Scientist: The target is the cobalamin biosynthesis protein CbiX from a Planctomycetota bacterium: MLGILLVDHGSRRAEANAQLDDMAARVARLLPPGTPLATAHLDVCAPTIADGIAVLLARGCDELRVLLYFLSDGRHVREDIPGLVRAALAAHPQVRWSMGGALGPDDVLAQLMLARAGITPASSPP

The starting nanobody, numbered sequentially along its chain, is: DVQLQASGGGSVQAGGSLRLSCVASQNINDFFLLGWYRQVPGSQRERVALIQDRRPFYAGSVEGRFTISRDNAKNSIYLQMNNLKPEDSAVYYCRAADSNSYWGQGTQVTVSS

Co-folded model of the target and the binder:
Amino acid sequence: MLGILLVDHGSRRAEANAQLDDMAARVARLLPPGTPLATAHLDVCAPTIADGIAVLLARGCDELRVLLYFLSDGRHVREDIPGLVRAALAAHPQVRWSMGGALGPDDVLAQLMLARAGITPASSPP
Amino acid sequence: DVQLQASGGGSVQAGGSLRLSCVASQNINDFFLLGWYRQVPGSQRERVALIQDRRPFYAGSVEGRFTISRDNAKNSIYLQMNNLKPEDSAVYYCRAADSNSYWGQGTQVTVSS
């Protein structure tokens, strides 16, 4: 059973952490109903990546897909997050996992930026 | 459509306790996320406590003092708030999320020193 882990950096500002919960609801809308979904923060606060993985394992997931709420492909995306996922799954070698990339750059993200500024794009995104 | 009805707010002196309740119009097993959030005027809403599946998580500012729980038979989630401080004063909102996100109407908590 496939489980989805949605990850951001985490923040000392609790209102910023609430935004990940909002994104999780939006992601769930685009998934098959009943798809296991958990949120986690890379650092700073709970739920941690290990906490989120534990939630999905308790749901019986044997395949995990990590979604990144990160704009760019930096050290956190390339090294820290994969390292923490591997550590959390060390006792569960049967569980397969993969990770998506950072959000940007992407045409869809560029269109969103224009929309937020009230600018009508000259063409539709692909 | 899901309705959430929040209650249990009130006025209390610092060090006191309150228990917030939130009753859902449908089975709360359907939600991947249940939580309590709070907002003071002029600020954005902040997360206080969260349940994912059956695992609770807390903001650092309330850990050890607040306990989130659920009662599936009553379609309810709760926030037990102990050792309240003036900085805990806010409107508290419950939330349930599946493919949509639903919010309670809020309940005021006021903690006087």
């Amino acid at each position: 059973m496939l489980g989805i882990l949605l990850v951001d950096h985490g923040s000392r500002r609790a209102e910023a952490n609430a935004q990940l919960d909002d994104m999780a609801a939006r992601v769930a809308r685009l998934l098959p109903p009943g798809t296991p979904l958990a949120t986690a923060h890379l650092d700073v606060c709970a739920p941690t990546i290990a906490d989120g993985i534990a939630v999905l394992l308790a749901r019986g997931c044997d395949e995990l897909r990590v979604l990144l709420y990160f704009l760019s492909d930096g050290r956190h995306v390339r090294e820290d997050i994969p390292g923490l996922v591997r550590a959390a799954l060390a006792a569960h070698p049967q569980v397969r996992w993969s990770m998506g990339g950072a959000l940007g750059p992407d045409d869809v993200l560029a269109q969103l930026m224009l929309a937020r500024a009230g600018i009508t794009p000259a063409s539709s995104p692909p | 459509d899901v309705q959430l009805q929040a209650s249990g707010g009130g006025s209390v002196q610092a060090g006191g306790s309150l228990r917030l309740s939130c009753v859902a119009s449908q089975n709360i097993n359907d939600f991947f996320l249940l939580g309590w959030y709070r907002q003071v005027p002029g600020s954005q809403r902040e997360r206080v406590a969260l349940i994912q599946d059956r695992r609770p998580f807390y903001a650092g500012s309330v850990e050890g003092r607040f306990t989130i729980s659920r009662d599936n038979a009553k379609n309810s989630i709760y926030l037990q708030m102990n050792n309240l401080k003036p900085e805990d004063s806010a409107v508290y909102y419950c939330r349930a999320a599946d493919s949509n996100s639903y919010w309670g109407q809020g309940t005021q908590v006021t903690v006087s020193s």

All structures and mutation effects here are computational predictions, not measurements.

For the L33E+L50I+R95K variant, which way does binding change?

Colleague: Predicted binding deteriorates sharply. In the starting nanobody, L33 and R95 lie against target D21, R95 forms a salt bridge with target D22, and L50 touches target P47. The variant has no reliable placement, but putting a glutamate beside those aspartates plausibly causes repulsion.

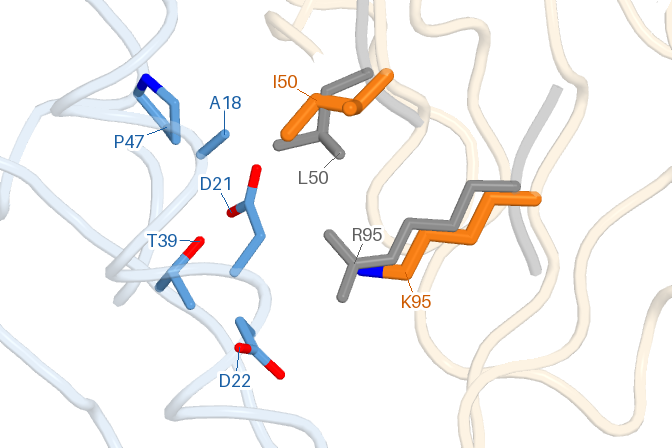
R95K and L50I near target D21, D22 and P47, with old side chains gray, new ones orange and target residues blue. Each close-up shows one of several predicted models, with close polar atoms joined by dashes; the discussion ignores those that don't recur across predictions.

Scientist: Does F32I+R95M+D98I weaken or strengthen binding?

Colleague: It weakens it greatly in the prediction, leaving no convincing pose. Binder F32 normally covers target A24, A25, A28 and L37, while binder D98 only grazes the surface. Isoleucine may cover that nonpolar patch poorly, and methionine cannot keep the salt bridge to target D22, though the effects aren't separable.

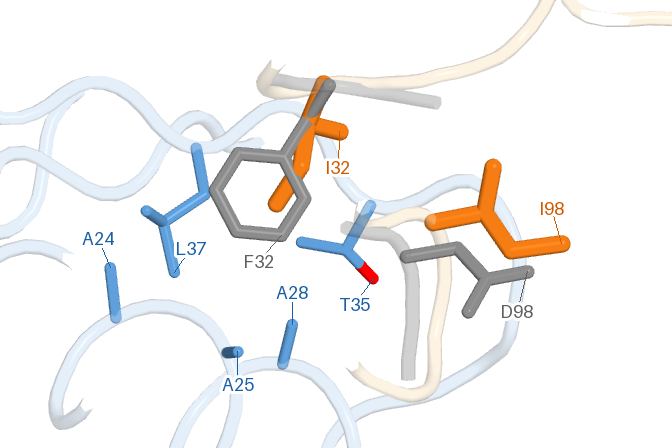
F32I and D98I with target A24, A25, A28 and L37.

Scientist: Does L33H+Q52I+R55W raise binding?

Colleague: It doesn't; modelled binding falls steeply, and the docking becomes uncertain. Binder Q52 hydrogen-bonds to both the backbone and side chain of target T39, which isoleucine's side chain cannot do. The rings introduced beside target D21 and against target A54 and V55 may also contribute.

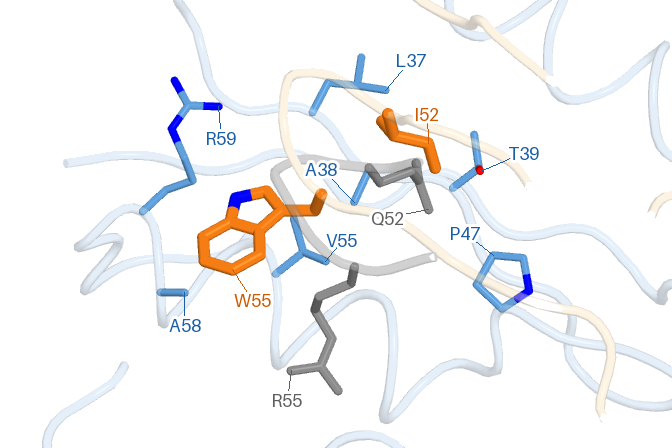
Q52I and R55W with target A38, T39, V55 and A58.

Scientist: What happens to binding in the R54G+R55Y variant?

Colleague: It likely goes far down, with no dependable pose. Binder R55 rests on target A54 and V55, whereas binder R54 has no lasting contact. Glycine might loosen CDR2, but the contacts don't establish a cause.

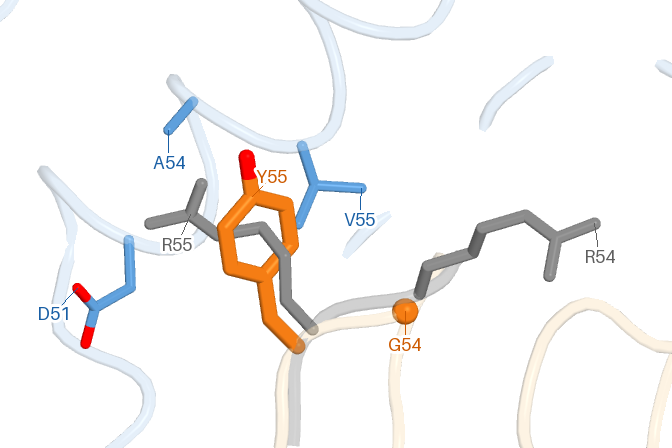
R55Y and R54G with target D51, A54 and V55.

Scientist: Is L50F+F57Y a stronger binder than the running best?

Colleague: No, it is predicted to be much weaker and can't be placed reliably. Binder L50 and F57 both meet target P47, with F57 also against target A46 and D51. Enlarging both side chains may crowd that loop.

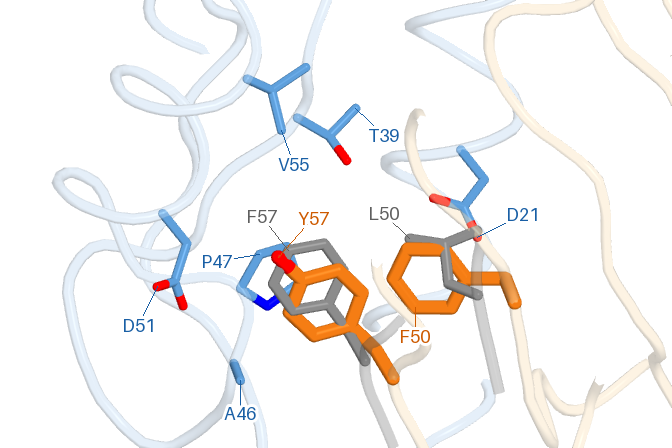
F57Y and L50F with target A46, P47 and D51.

Scientist: Which direction does affinity move with L50F+R95M+S99T?

Colleague: Computed affinity moves far downward, again without a settled pose. Methionine removes the charge that pairs with target D22, phenylalanine adds bulk by target P47, and threonine adds a branch where binder S99 meets target R29. Any of these could matter.

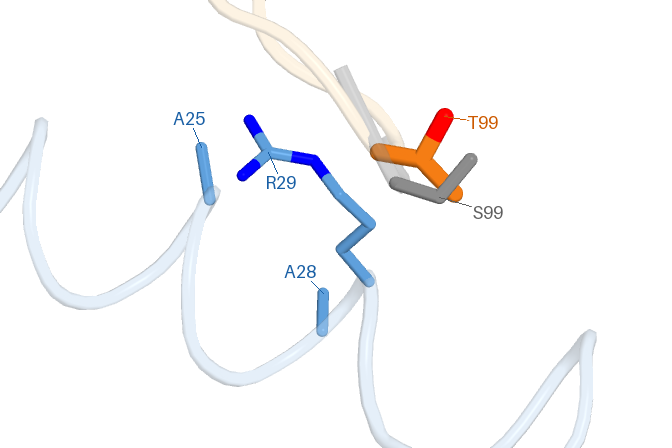
S99T with target A25, A28 and R29.

Scientist: For D98L+S101F, what is the direction of any change?

Colleague: Predicted binding deteriorates badly. Both original residues only brush the target. Binder L98 now lies against target A25 and R29 and makes a backbone hydrogen bond to target D22, which binder F101 scarcely reaches. However, binder R95 loses its packing on D22, and binder S99 its packing on R29, suggesting that CDR3 settles less favorably.

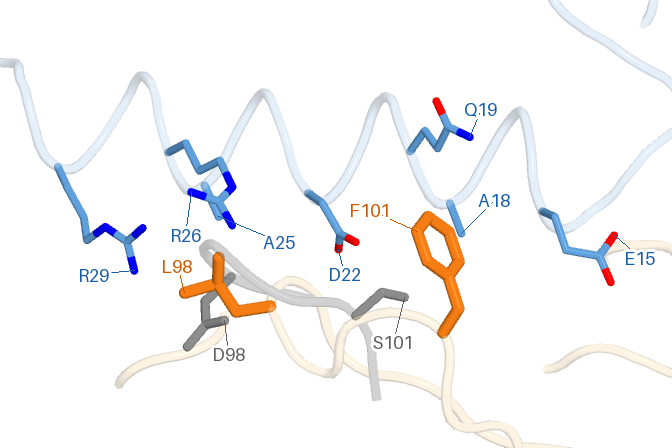
D98L and S101F with target D22, A25 and R29, the old binder overlaid on the new pose.

Scientist: Does F57E weaken or strengthen binding?

Colleague: It is expected to weaken it severely. Glutamate still reaches target A46 and P47, but puts a negative charge beside target D51, where the neutral ring rested. That repulsion and the missing ring apparently outweigh a new salt bridge from binder R55 to D51.

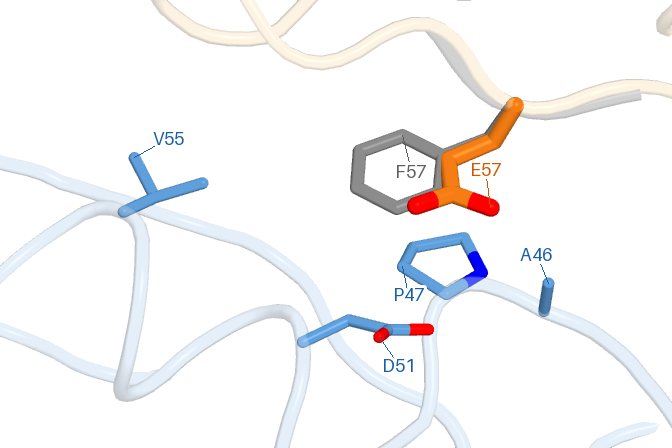
F57E with target A46, P47, D51 and V55.

Scientist: Does R55F raise binding?

Colleague: It does in the prediction, and this variant replaces the start as the running best. Phenylalanine keeps arginine's contacts with target A54 and V55 and extends to target A58. A hydrophobic ring seems to suit this nonpolar helix face. Binder R47 also gains a hydrogen bond to the backbone of target N17.

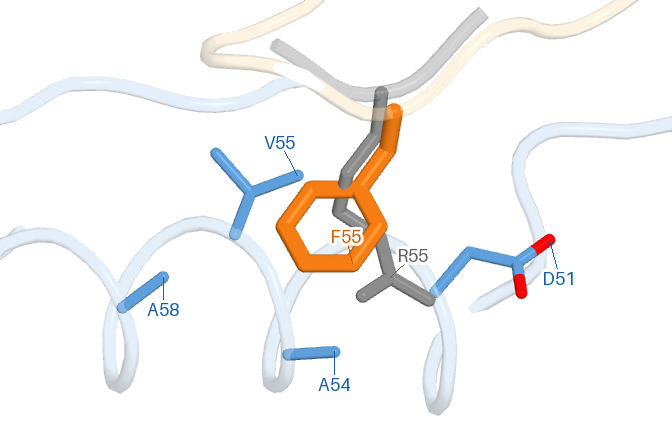
R55F with target D51, A54, V55 and A58.

Scientist: What happens with D53G+F57Y?

Colleague: Predicted binding goes down. Binder D53 leans on target R59, whereas glycine only skims target V55. Tyrosine keeps the ring's contacts with target A46, P47 and D51 but loses V55, and binder F55 slips off target A54 and A58. CDR2 appears less well seated, through either mutation or both.

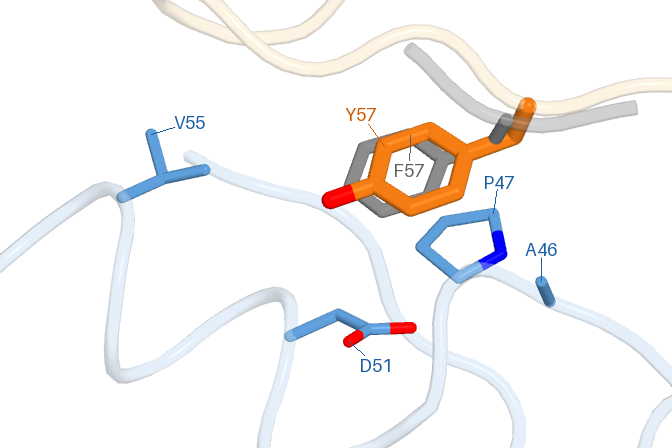
F57Y with target A46, P47, D51 and V55.

Scientist: Is Q52E stronger than the running best?

Colleague: No, it is modelled as weaker. Glutamate retains the contact with target V55 and the hydrogen bond to target T39's side chain, but loses the one to its backbone. Glutamine's amide can donate a hydrogen bond and a carboxylate cannot, which probably matters along this strand.

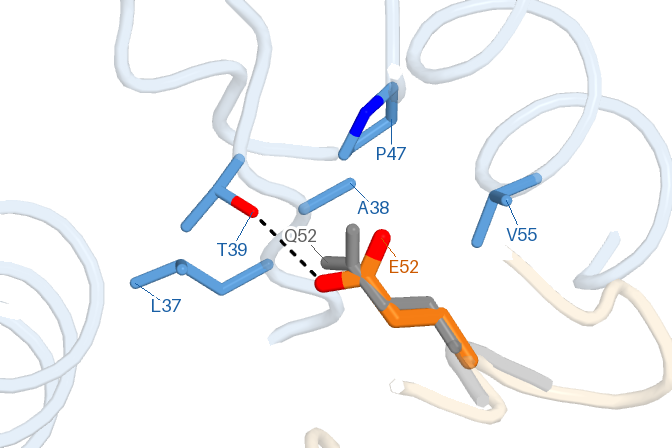
Q52E with target A38, T39 and V55.

Scientist: Which way does affinity move with D98Y?

Colleague: Downward, by the prediction. Aspartate grazes target A25 and A28, and tyrosine merely grazes A28, so the ring finds little to hold. Meanwhile, hydrogen bonds from binder R47 to target N17 and from binder S99 to target R29 disappear.

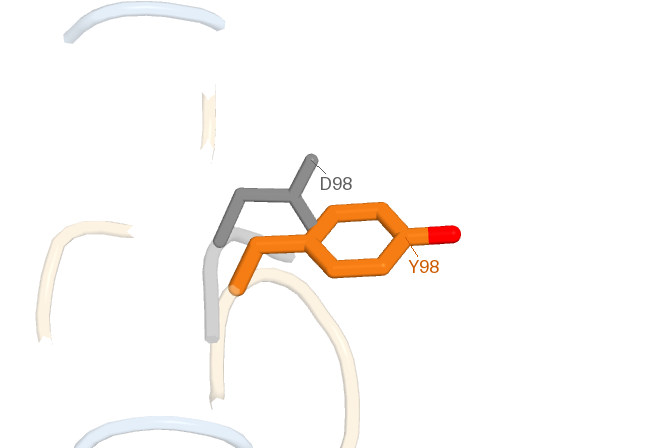
D98Y, with no target residue close enough to be drawn.

Scientist: For F32W+P56S+D98Y, which way does binding change?

Colleague: Predicted binding improves, and all three mutations join R55F in the running best. Binder W32 covers target A24, A28 and L37, giving up A25. Binder Y98 now reaches target P33 and G34 and hydrogen-bonds to G34's backbone. Binder position 56 makes no stable contact before or after. The gain comes despite binder F55 leaving target A58 and binder S99 losing a hydrogen bond to target R29. Since D98Y alone is unfavorable, its new fit probably depends on one or both companions.

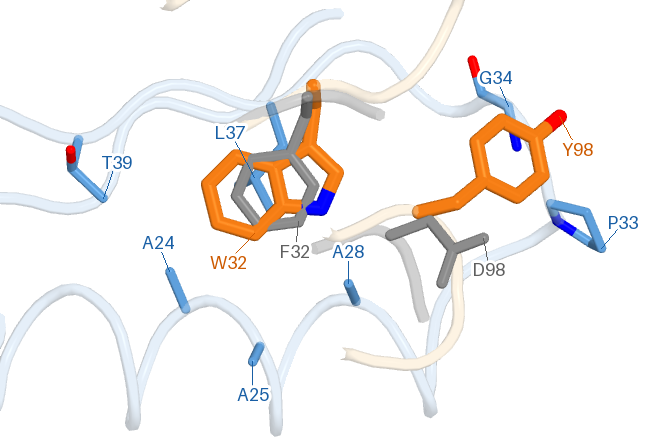
F32W and D98Y with target A24, A28, P33, G34 and L37.

Scientist: Does W32F+F55R weaken or strengthen binding?

Colleague: It weakens computed binding greatly. Both restored residues touch the same target residues as those they replace. Elsewhere, binder L50 gains target P47, but binder Y37 loses packing on target D21 and binder R47 loses its hold on target N17. The drop agrees with phenylalanine's earlier advantage at 55, although position 32 may share the responsibility.

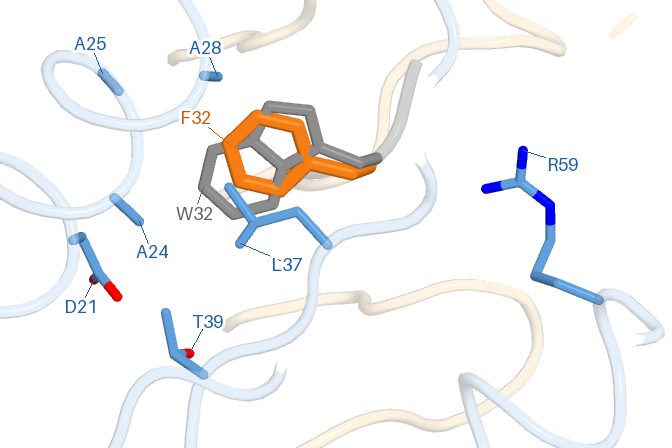
W32F with target A24, A25, A28 and L37.

Scientist: Does L33Y+S99F+N100F raise binding?

Colleague: It doesn't; it lowers predicted binding drastically, and no trustworthy pose remains. Binder L33 sits against target D21, while binder S99 shares a backbone hydrogen bond with target R29, which binder N100 lightly touches. Three aromatic replacements may be too bulky along this helix.

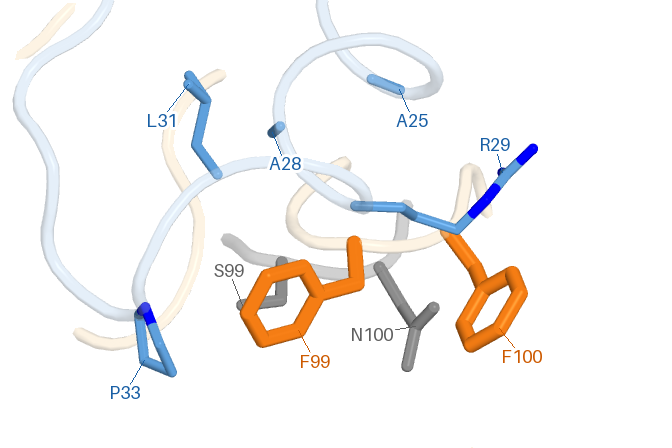
S99F and N100F with target A28, R29 and P33.

Scientist: What happens in the W32F+A97L variant?

Colleague: Binding is expected to go down. Phenylalanine keeps target A24, A28 and L37, leucine reaches target A25 where alanine had no regular contact, and binder N100 gains a hydrogen bond to target R29. Yet binder Y37 and L50 lose packing on target D21, and binder Y98 leaves target P33. The additions seem to cost more useful contacts.

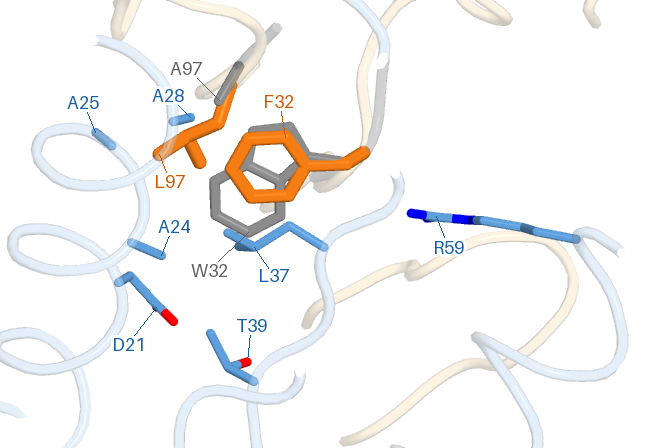
W32F and A97L with target A24, A25, A28 and L37.

Scientist: Is N29D+D53A stronger than the running best?

Colleague: Yes, it is predicted to be stronger, and both mutations carry forward. Binder A53 keeps aspartate's contact with target R59 and adds target V55, though binder L50 leaves target D21. A methyl group may offer nonpolar packing that neither aspartate nor glycine provides. Binder position 29 has no consistent contact either way, but an indirect contribution remains possible.

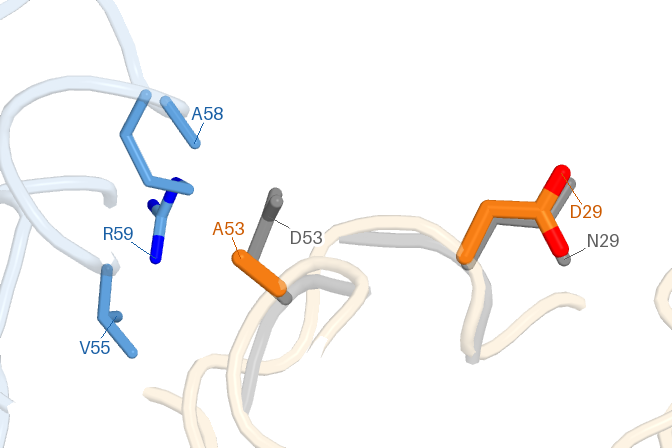
D53A and N29D with target V55, A58 and R59.

Scientist: Which direction does affinity move with W32I?

Colleague: Far downward in the model. Isoleucine keeps only target L37, losing tryptophan's contacts with target A24 and A28. CDR2 gains some packing, but binder Y37 loses packing on target D21 and binder R47 loses its backbone hydrogen bond with target A14. This single mutation suggests that spanning the patch takes a broad ring, and hydrophobicity alone is insufficient.

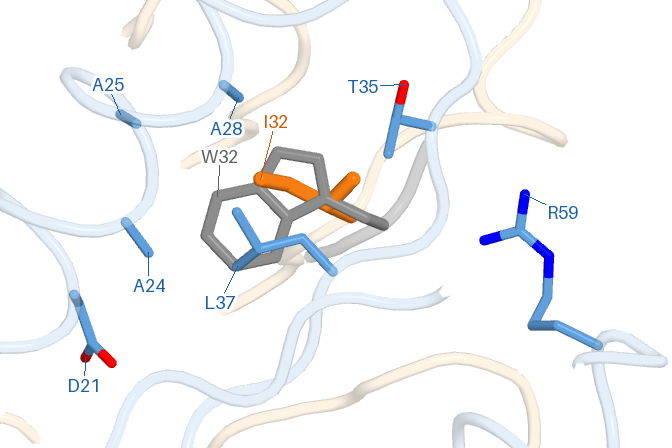
W32I with target A24, A28 and L37.

Scientist: For F55R+Y98D, what is the direction of any change?

Colleague: Predicted binding deteriorates, so the running best stands. Arginine still lies on target A54 and V55, but aspartate gives up tyrosine's hold on target P33 and G34 and only brushes target A28. Binder A53 also loses V55. New packing by binder L50 and Q52 apparently doesn't compensate.

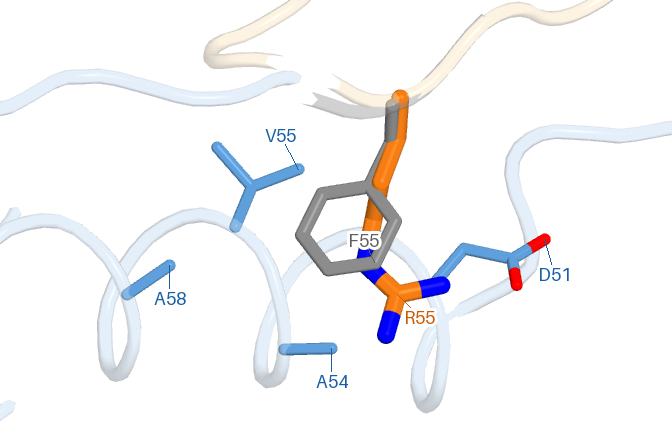
F55R with target D51, A54, V55 and A58.

Scientist: Which design is best overall?

Colleague: The one carrying N29D+F32W+D53A+R55F+P56S+D98Y. It has a confidently modelled interface and is predicted to bind far better than the start: DVQLQASGGGSVQAGGSLRLSCVASQNIDDFWLLGWYRQVPGSQRERVALIQARFSFYAGSVEGRFTISRDNAKNSIYLQMNNLKPEDSAVYYCRAAYSNSYWGQGTQVTVSS

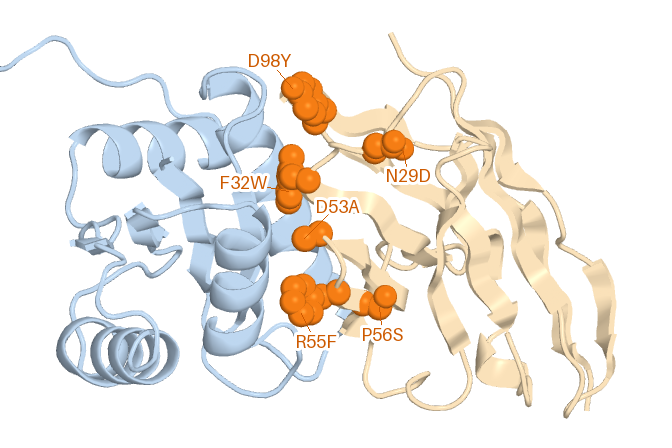
The whole final complex, with the target pale blue, the binder pale orange and side chains that differ from the start as orange spheres.

Scientist: What does this target want from a binder?

Colleague: The predictions favor aromatic rings on its nonpolar patches. That means a broad ring at binder 32, tryptophan in the best design, across target A24, A28 and L37. It also means phenylalanine at binder 55 on target A54 and V55, and at binder 57 by target A46 and P47. Alanine at binder 53 and tyrosine at binder 98 fit too, though each is favored only alongside other mutations.

Among polar contacts, they favor glutamine at binder 52 for target T39. The best design also retains binder Y37 and R47 on target D21, although neither is varied, and binder R95 paired with target D22.

They disfavor acidic residues at binder 52 and 57, and isoleucine at 32. Replacing binder L33, L50 or R95, or putting glycine at binder 53 or 54, also looks risky, though that evidence comes only from combined mutations. Extra bulk in CDR3 is favored only where it finds a surface of its own while the contacts around target D21 and D22 hold.